Researcher: The site on this interleukin-17C-like protein from Atheriniformes mixes aromatic side chains, charged groups and strand backbone. How does a nanobody cover the greasy parts while satisfying the polar ones?

The target is: MRTCDQLKESRDTCEQAVDDVLKGEKNETNLRSLSPWEYCIDRDVGRFPTDISIARCLCQGCVTDQSNNMDYNSVPVCGQMMVLWRKKCPQNPDKYVVRKYFISVPVGCTCVRPGYTSSHK

The starting nanobody is: QVKLEESGGGLVQAGRSLRLSCAASEHTISYPIYGWFRQAPGKERESVAVIQWGSGDTSYADSVKGRFTISRDNAKKTLYLQMNSLKPEDTAVYYCAARKPFDEDNASWGQGTQVTVSS

Backbone model:
């Protein structure tokens, strides 16, 4: 699994995902979804866990009508995750300060109707 | 480091509203702390509002509490500052910033957007 920095979006990736979904031969949920996604690693050495698998949507639209249908949107579904960060104490380098944070982790993608619900301001 | 780009500044009459936006170039889970800062001519840069991206917990400077609202849109990787009931003393260059925990000296900063409030 590549890090998210190494991963590049490509039309071929969406086209391959559409083909995989339409054939229906893959077992993995992310490759059977009408809003297909892939995983990459977010890496931060100051965080525990250092490596977090996150989802990236493979298409902007959704797989309907035998194609990537841009009348719909693939959007990430996020979950909250508690993580820890640490830093050495400036006054005592043998000790660390550790703090808890909540982060919002994309764990997959879902298909939604486009933006008529967004308040433009 | 995350790249940040502010927009939405301009000239506005006192009592009116503006909304600033700050687009982030990459994933926000490595930078859980975002904020808006401002610097008026002849003054030090000051914190305006801070949000923890994941929890949504916010804090505000006393001078803007009740008038300004920080928020974010996770899907668009965008931070917002809604500025209501603007006063001439709100005139400043507004900056967004992102940082990792414990790493205040290595915050990523935007280029800034000018807000001018006329009486």
């Amino acid at each position: 699994m590549r890090t998210c920095d190494q991963l590049k979006e490509s039309r071929d990736t969406c086209e391959q995902a559409v083909d995989d979904v339409l054939k229906g031969e893959k077992n993995e949920t992310n490759l059977r979804s009408l809003s297909p996604w892939e995983y990459c690693i977010d890496r931060d050495v100051g965080r525990f866990p250092t490596d977090i698998s996150i989802a990236r949507c493979l298409c902007q639209g959704c797989v309907t009508d035998q194609s990537n249908n841009m009348d719909y949107n693939s959007v990430p579904v996020c979950g909250q995750m508690m993580v820890l960060w640490r830093k050495k104490c400036p006054q005592n380098p043998d000790k660390y300060v550790v703090r808890k944070y909540f982060i919002s982790v994309p764990v997959g993608c879902t298909c939604v109707r486009p933006g008529y619900t967004s308040s433009h301001k | 480091q995350v790249k940040l780009e502010e927009s939405g500044g301009g000239l506005v009459q006192a009592g009116r509203s503006l909304r600033l936006s700050c687009a982030a170039s990459e994933h926000t889970i490595s930078y859980p702390i975002y904020g808006w800062f401002r610097q008026a001519p002849g003054k030090e840069r000051e914190s305006v509002a801070v949000i923890q991206w994941g929890s949504g917990d916010t804090s505000y400077a006393d001078s803007v509490k009740g008038r300004f609202t920080i928020s974010r849109d996770n899907a668009k990787k965008t931070l917002y500052l809604q500025m209501n009931s603007l006063k001439p003393e709100d005139t400043a260059v507004y900056y967004c910033a992102a940082r990792k925990p414990f790493d205040e000296d290595n915050a990523s900063w935007g280029q800034g957007t000018q807000v001018t409030v006329s009486s």

Modeller: Every structure and outcome here is computed, and none has been checked by experiment. Numbering runs sequentially along each chain, without an antibody scheme. Each variant is built on the incumbent, the best design so far.

Researcher: What does Ile29Leu/Ser30His/Asp57Ser do? In CDR1, Ile29 packs against the target's Asp42, Ile52 and Ile103, and Ser30 hydrogen-bonds to Asp42. Asp57 in CDR2 has no lasting contact.

Modeller: It scores level with the start, which remains the incumbent. Leu29 trades target Ile52 for Ile54, and His30 bonds to both Asp42 and Asp44, without net benefit.

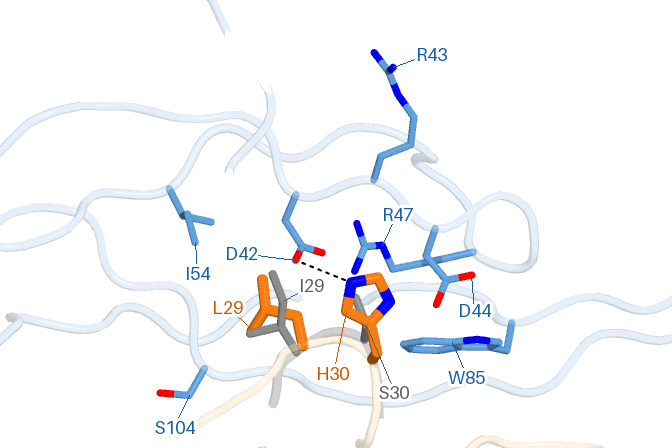
Ile29Leu/Ser30His near target Asp42, Asp44 and Ile54, with old side chains gray, new ones orange and target residues blue. In every panel, a dashed line is a polar contact in that particular model; only those that persist from model to model count as bonds in the text.

Researcher: And Gln52Glu, where the CDR2 glutamine rests against target Tyr101?

Modeller: Again a tie, so it is not kept. Glu52 holds that packing and adds a hydrogen bond to the backbone of target Phe102, perhaps offset by the cost of desolvating a charge.

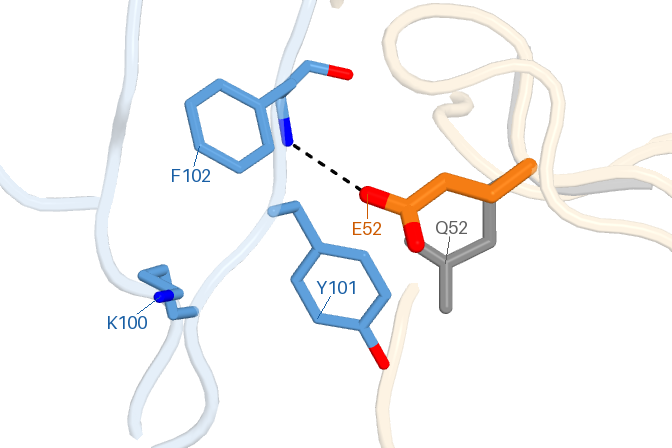
Gln52Glu beside target Lys100, Tyr101 and Phe102.

Researcher: What about Ile29Tyr/Pro32Ala/Phe102Ile? Besides Ile29's contacts, this involves Pro32, on target Trp85 and Tyr101, and the binder's CDR3 Phe102, lying across target Trp85 to Lys87 and Val97 to Arg99.

Modeller: That scores far below the incumbent, with no reliable pose. Three packing residues change together, so none can be singled out.

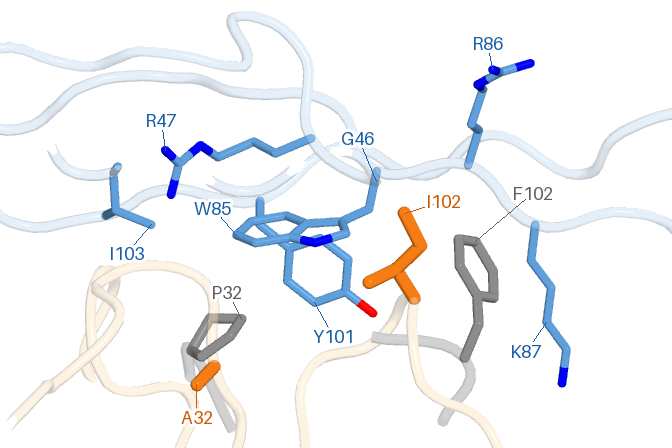
Overlay of Pro32Ala/Phe102Ile near target Trp85, Lys87 and Tyr101.

Researcher: Pro32Val/Gly54Phe/Pro101Arg? Both prolines touch target Trp85 and Tyr101, and the backbone of CDR2 Gly54 bonds to target Gln80.

Modeller: The variant scores below the incumbent and docks differently. Val32 has no stable partner, Phe54 meets target Asp5, and Arg101 forms a salt bridge with Asp42. The original pose may depend on proline rings packing against those aromatics.

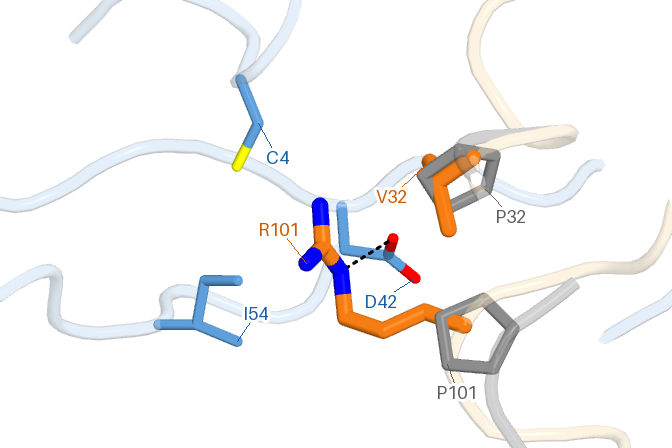
Overlay of Pro32Val/Pro101Arg near target Cys4, Asp42 and Ile54.

Researcher: Ile29Asn alone, at the position touching target Asp42, Ile52 and Ile103?

Modeller: It scores above the start and becomes the incumbent. Asn29's backbone bonds to target Arg47, Pro101's backbone bonds to target Arg99, and framework Ala75 reaches target Pro76. The binder loses its Ser30 bond to Asp42 and Lys100 salt bridge to Asp44. Since the new bonds use backbone, the benefit may come from how the loops settle.

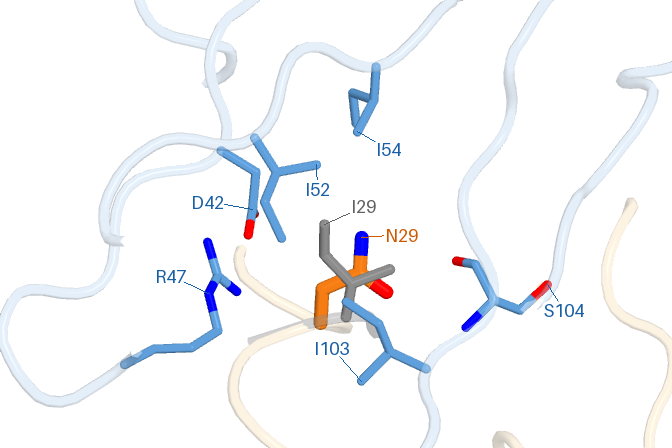
Ile29Asn among target Asp42, Arg47 and Ile103.

Researcher: How does Pro101Met/Phe102Trp/Glu104Trp fare? In CDR3, Pro101 contacts target Trp85, Tyr101 and Arg99, Phe102 covers the patch around Trp85 and Val97, and Glu104 has no steady partner.

Modeller: Far below the incumbent, and no placement is convincing. Added bulk or a less rigid loop could be responsible.

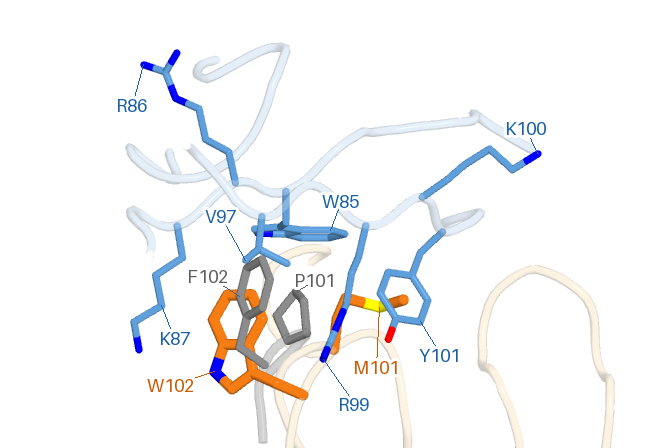
Overlay of Pro101Met/Phe102Trp near target Trp85, Val97 and Tyr101.

Researcher: And Glu26Asn/Asn29Met/Pro32Lys? Glu26 grazes target Lys8, Asn29 bonds to Arg47, and Pro32 sits on Trp85 and Tyr101.

Modeller: This also scores far below, without a dependable pose. A flexible, charged lysine is plausibly a poor substitute for proline there, though it is not isolated.

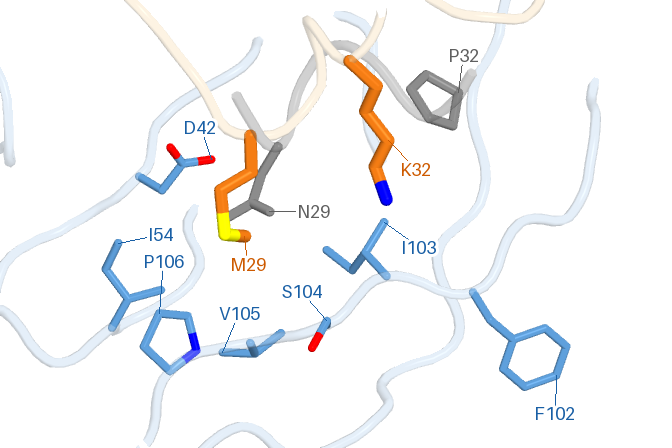
Asn29Met/Pro32Lys near target Asp42, Ile54 and Ile103.

Researcher: Take Asn29Leu/Gln52Glu/Phe102Leu. The old residues contact target Arg47, Tyr101 and the Trp85 patch, respectively.

Modeller: Scoring above the incumbent, it takes over. Leu29 packs against target Asp42 and Ile103, while Glu52 lies against target Phe102 and bonds to its backbone. Leu102 keeps the patch covered and adds a backbone bond to target Tyr101, and binder Asp103 gains a salt bridge to Lys87. Leucine may seat CDR3 more closely, but credit belongs to the combination.

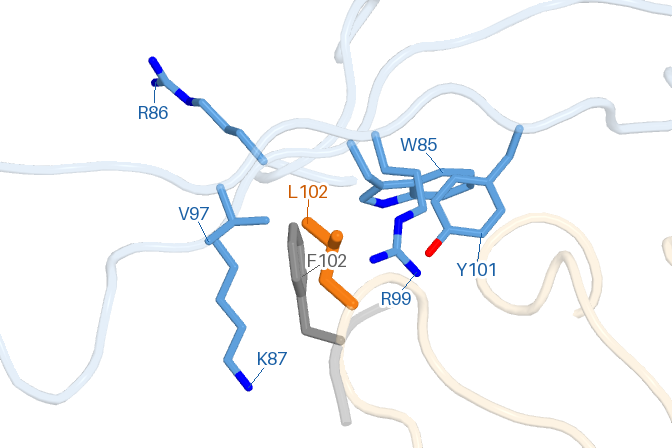
Phe102Leu against target Trp85, Lys87, Val97 and Tyr101.

Researcher: Ser30Arg/Gly54Ile/Leu102Tyr? Ser30 now bonds to target Asp44, Gly54's backbone bonds to target Gln80 and the backbone of Phe102, and Leu102 occupies the Trp85 patch.

Modeller: It falls far below the incumbent, and the pose is uncertain. Each side chain grows, and crowding seems especially plausible where glycine approaches the target's strand.

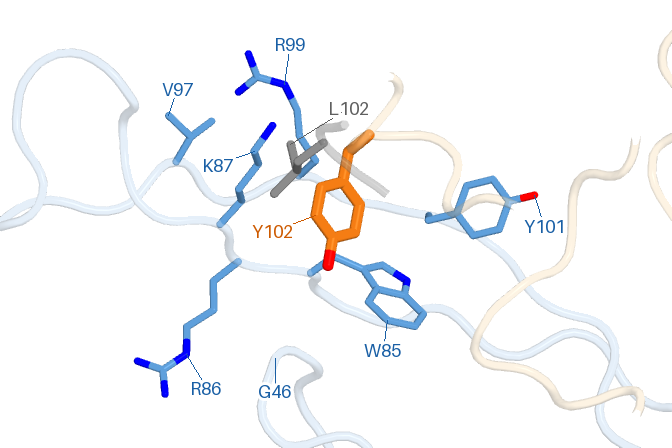
Leu102Tyr near target Trp85, Val97 and Arg99.

Researcher: What of Glu52Phe, given that the glutamate touches target Phe102 and bonds to its backbone?

Modeller: This single mutation scores far below. Phe52 packs against target Tyr101 but cannot accept the hydrogen bond. Leu102 loses its backbone bond too, and framework Asn74 and Ala75 leave target Cys78 and Pro76. With glutamine and glutamate both tolerated, the position probably prefers a slim, polar side chain.

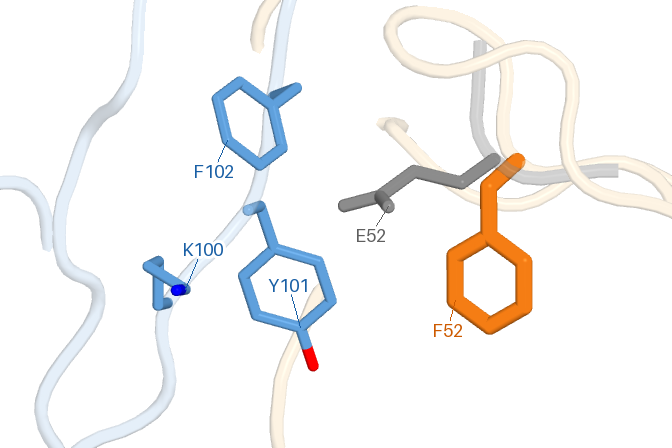
Glu52Phe beside target Lys100, Tyr101 and Phe102.

Researcher: Glu26Tyr/Pro32Phe/Trp53Gln? Glu26 brushes target Lys8, Pro32 meets Trp85 and Tyr101, and CDR2 Trp53 skims target Phe102 and Ser104.

Modeller: The result is far below the incumbent, with no trustworthy docking. Phenylalanine may not fit proline's space, or Trp53 may help shape its own loop.

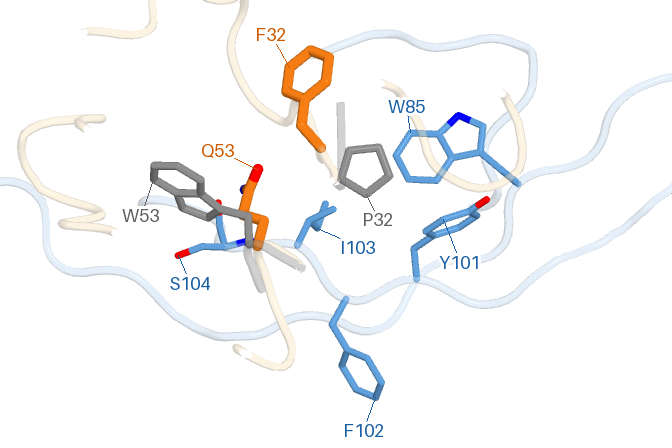
Overlay of Pro32Phe/Trp53Gln near target Trp85, Tyr101 and Phe102.

Researcher: And Glu26Gly/Ser30His/Thr58Ile? Glu26 is only marginally near target Lys8, Ser30 bonds to Asp44, and Thr58 makes no persistent contact.

Modeller: This scores above the incumbent and replaces it. His30 bonds to target Asp42 and the Arg43 backbone while packing against Asp44, and Leu29 gains a backbone bond to Arg47. Gly26 and Ile58 have no steady contacts. Histidine suits this polar stretch, but it appeared earlier in a tie, so context or the other mutations probably matter.

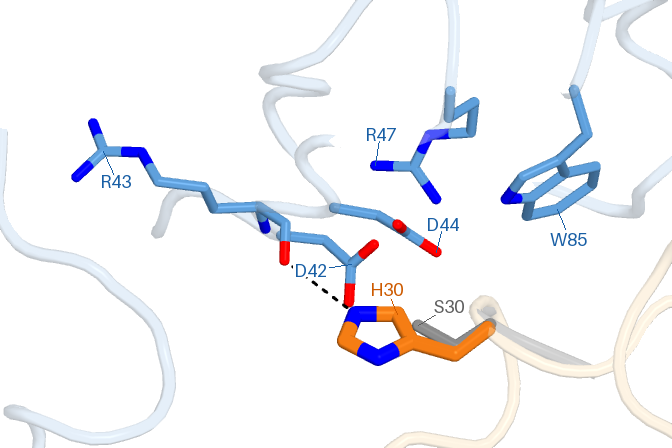
Ser30His beside target Asp42, Arg43 and Asp44.

Researcher: How about His30Asn/Gly54Ala/Leu102Gly? These hold, in turn, target Asp42 to Asp44, target Gln80 and Phe102, and the Trp85 patch.

Modeller: That lands far below the incumbent. Asn30 shifts to target Arg47 and Trp85, Ala54 packs along target Phe102 to Ser104 without glycine's hydrogen bonds, and Gly102 scarcely reaches Arg86 and Lys87. Binder Lys100 regains its salt bridge to Asp44, which evidently cannot compensate for the three altered anchors.

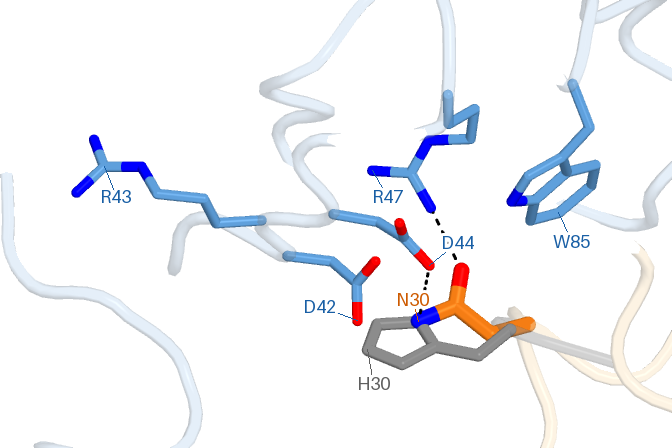
His30Asn near target Asp42, Asp44, Arg47 and Trp85.

Researcher: Pro32Arg/Glu52Pro/Pro101Gln? The prolines share target Trp85 and Tyr101, and Glu52 engages target Phe102.

Modeller: It scores far below, in a different pose. Arg32 just grazes target Asp5, Pro52 has no stable contact, and Gln101 moves to target Ile54. Little presumably remains to hold the original aromatic face.

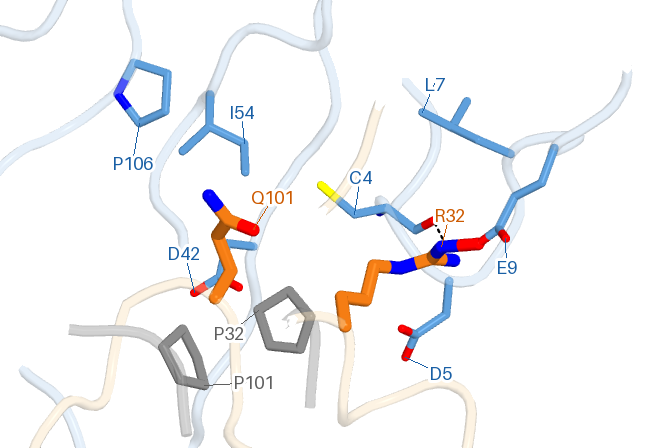
Overlay of Pro32Arg/Pro101Gln near target Asp5, Asp42 and Ile54.

Researcher: What about Leu29Gln/Pro32Val/Leu102Gln? Leu29 contacts target Asp42 and Arg47, Pro32 touches Trp85 and Tyr101, and Leu102 covers the Trp85 patch.

Modeller: Far below the incumbent, and no pose is well defined. A polar amide at binder position 102 may suit that patch poorly, although Pro32 is lost as well.

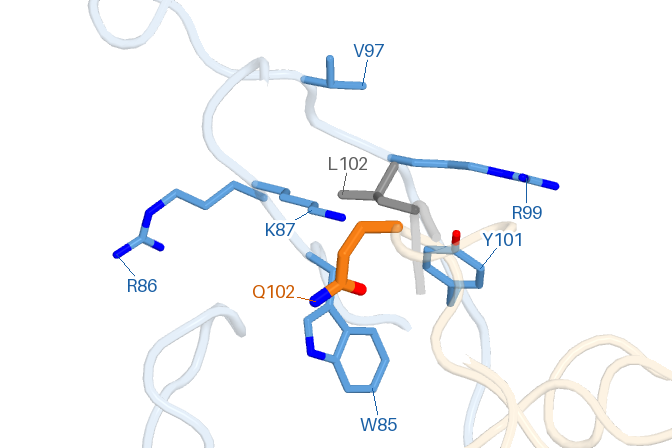
Overlay of Leu102Gln near target Trp85, Val97 and Tyr101.

Researcher: And Leu29Val alone, where leucine packs against target Asp42 and its backbone bonds to Arg47?

Modeller: The variant scores far below the incumbent. Val29 touches target Ile54 instead, His30 loses its bond to Arg43, and Glu52 slides from target Phe102 to Tyr101. Branching next to the backbone may disturb CDR1, consistent with asparagine outscoring isoleucine, though leucine's earlier tie with isoleucine leaves this tentative.

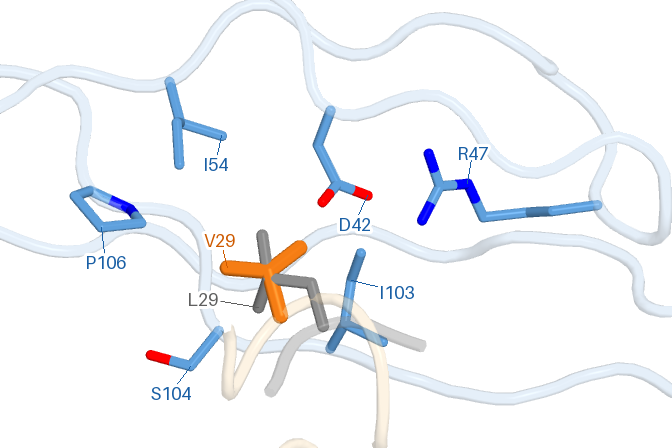
Leu29Val among target Asp42, Arg47 and Ile54.

Researcher: Which design comes out best, and what does this target want?

Modeller: The best carries Glu26Gly/Ile29Leu/Ser30His/Gln52Glu/Thr58Ile/Phe102Leu. It scores far above the start, with a confidently predicted interface.

Its sequence is: QVKLEESGGGLVQAGRSLRLSCAASGHTLHYPIYGWFRQAPGKERESVAVIEWGSGDISYADSVKGRFTISRDNAKKTLYLQMNSLKPEDTAVYYCAARKPLDEDNASWGQGTQVTVSS

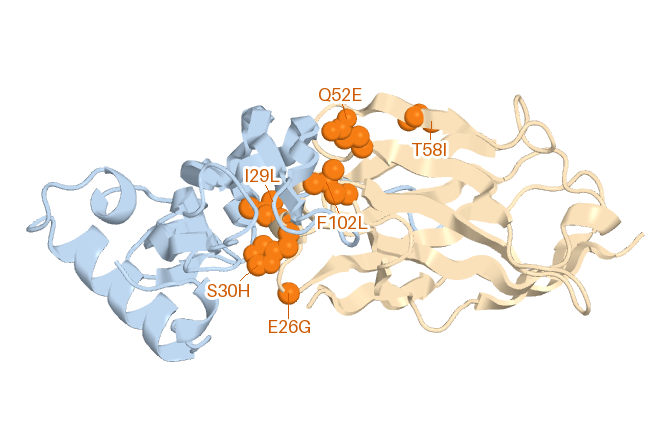
The final complex, with the target pale blue, the binder pale orange and side chains differing from the start as orange spheres.

Modeller: The predictions favor compact nonpolar packing around target Trp85 and Tyr101, supplied by binder Pro32, Ile33, Pro101 and Leu102, with Asp103 pairing with target Lys87. Along the target's Phe102 strand, they favor a slim hydrogen-bond acceptor at binder position 52 and glycine at 54. Framework Asn74 and Ala75 extend the contact to target Ser104, Cys78 and Pro76. Near target Asp42 to Arg47, they favor leucine or asparagine at binder position 29 and, in this final context, histidine at 30.

The clearest things to avoid are Phe52 and Val29, each tested alone. Every variant replacing Pro32, Gly54 or Pro101 also scores below its incumbent, but always alongside other mutations, so keeping those residues is a well-supported inference rather than an isolated result.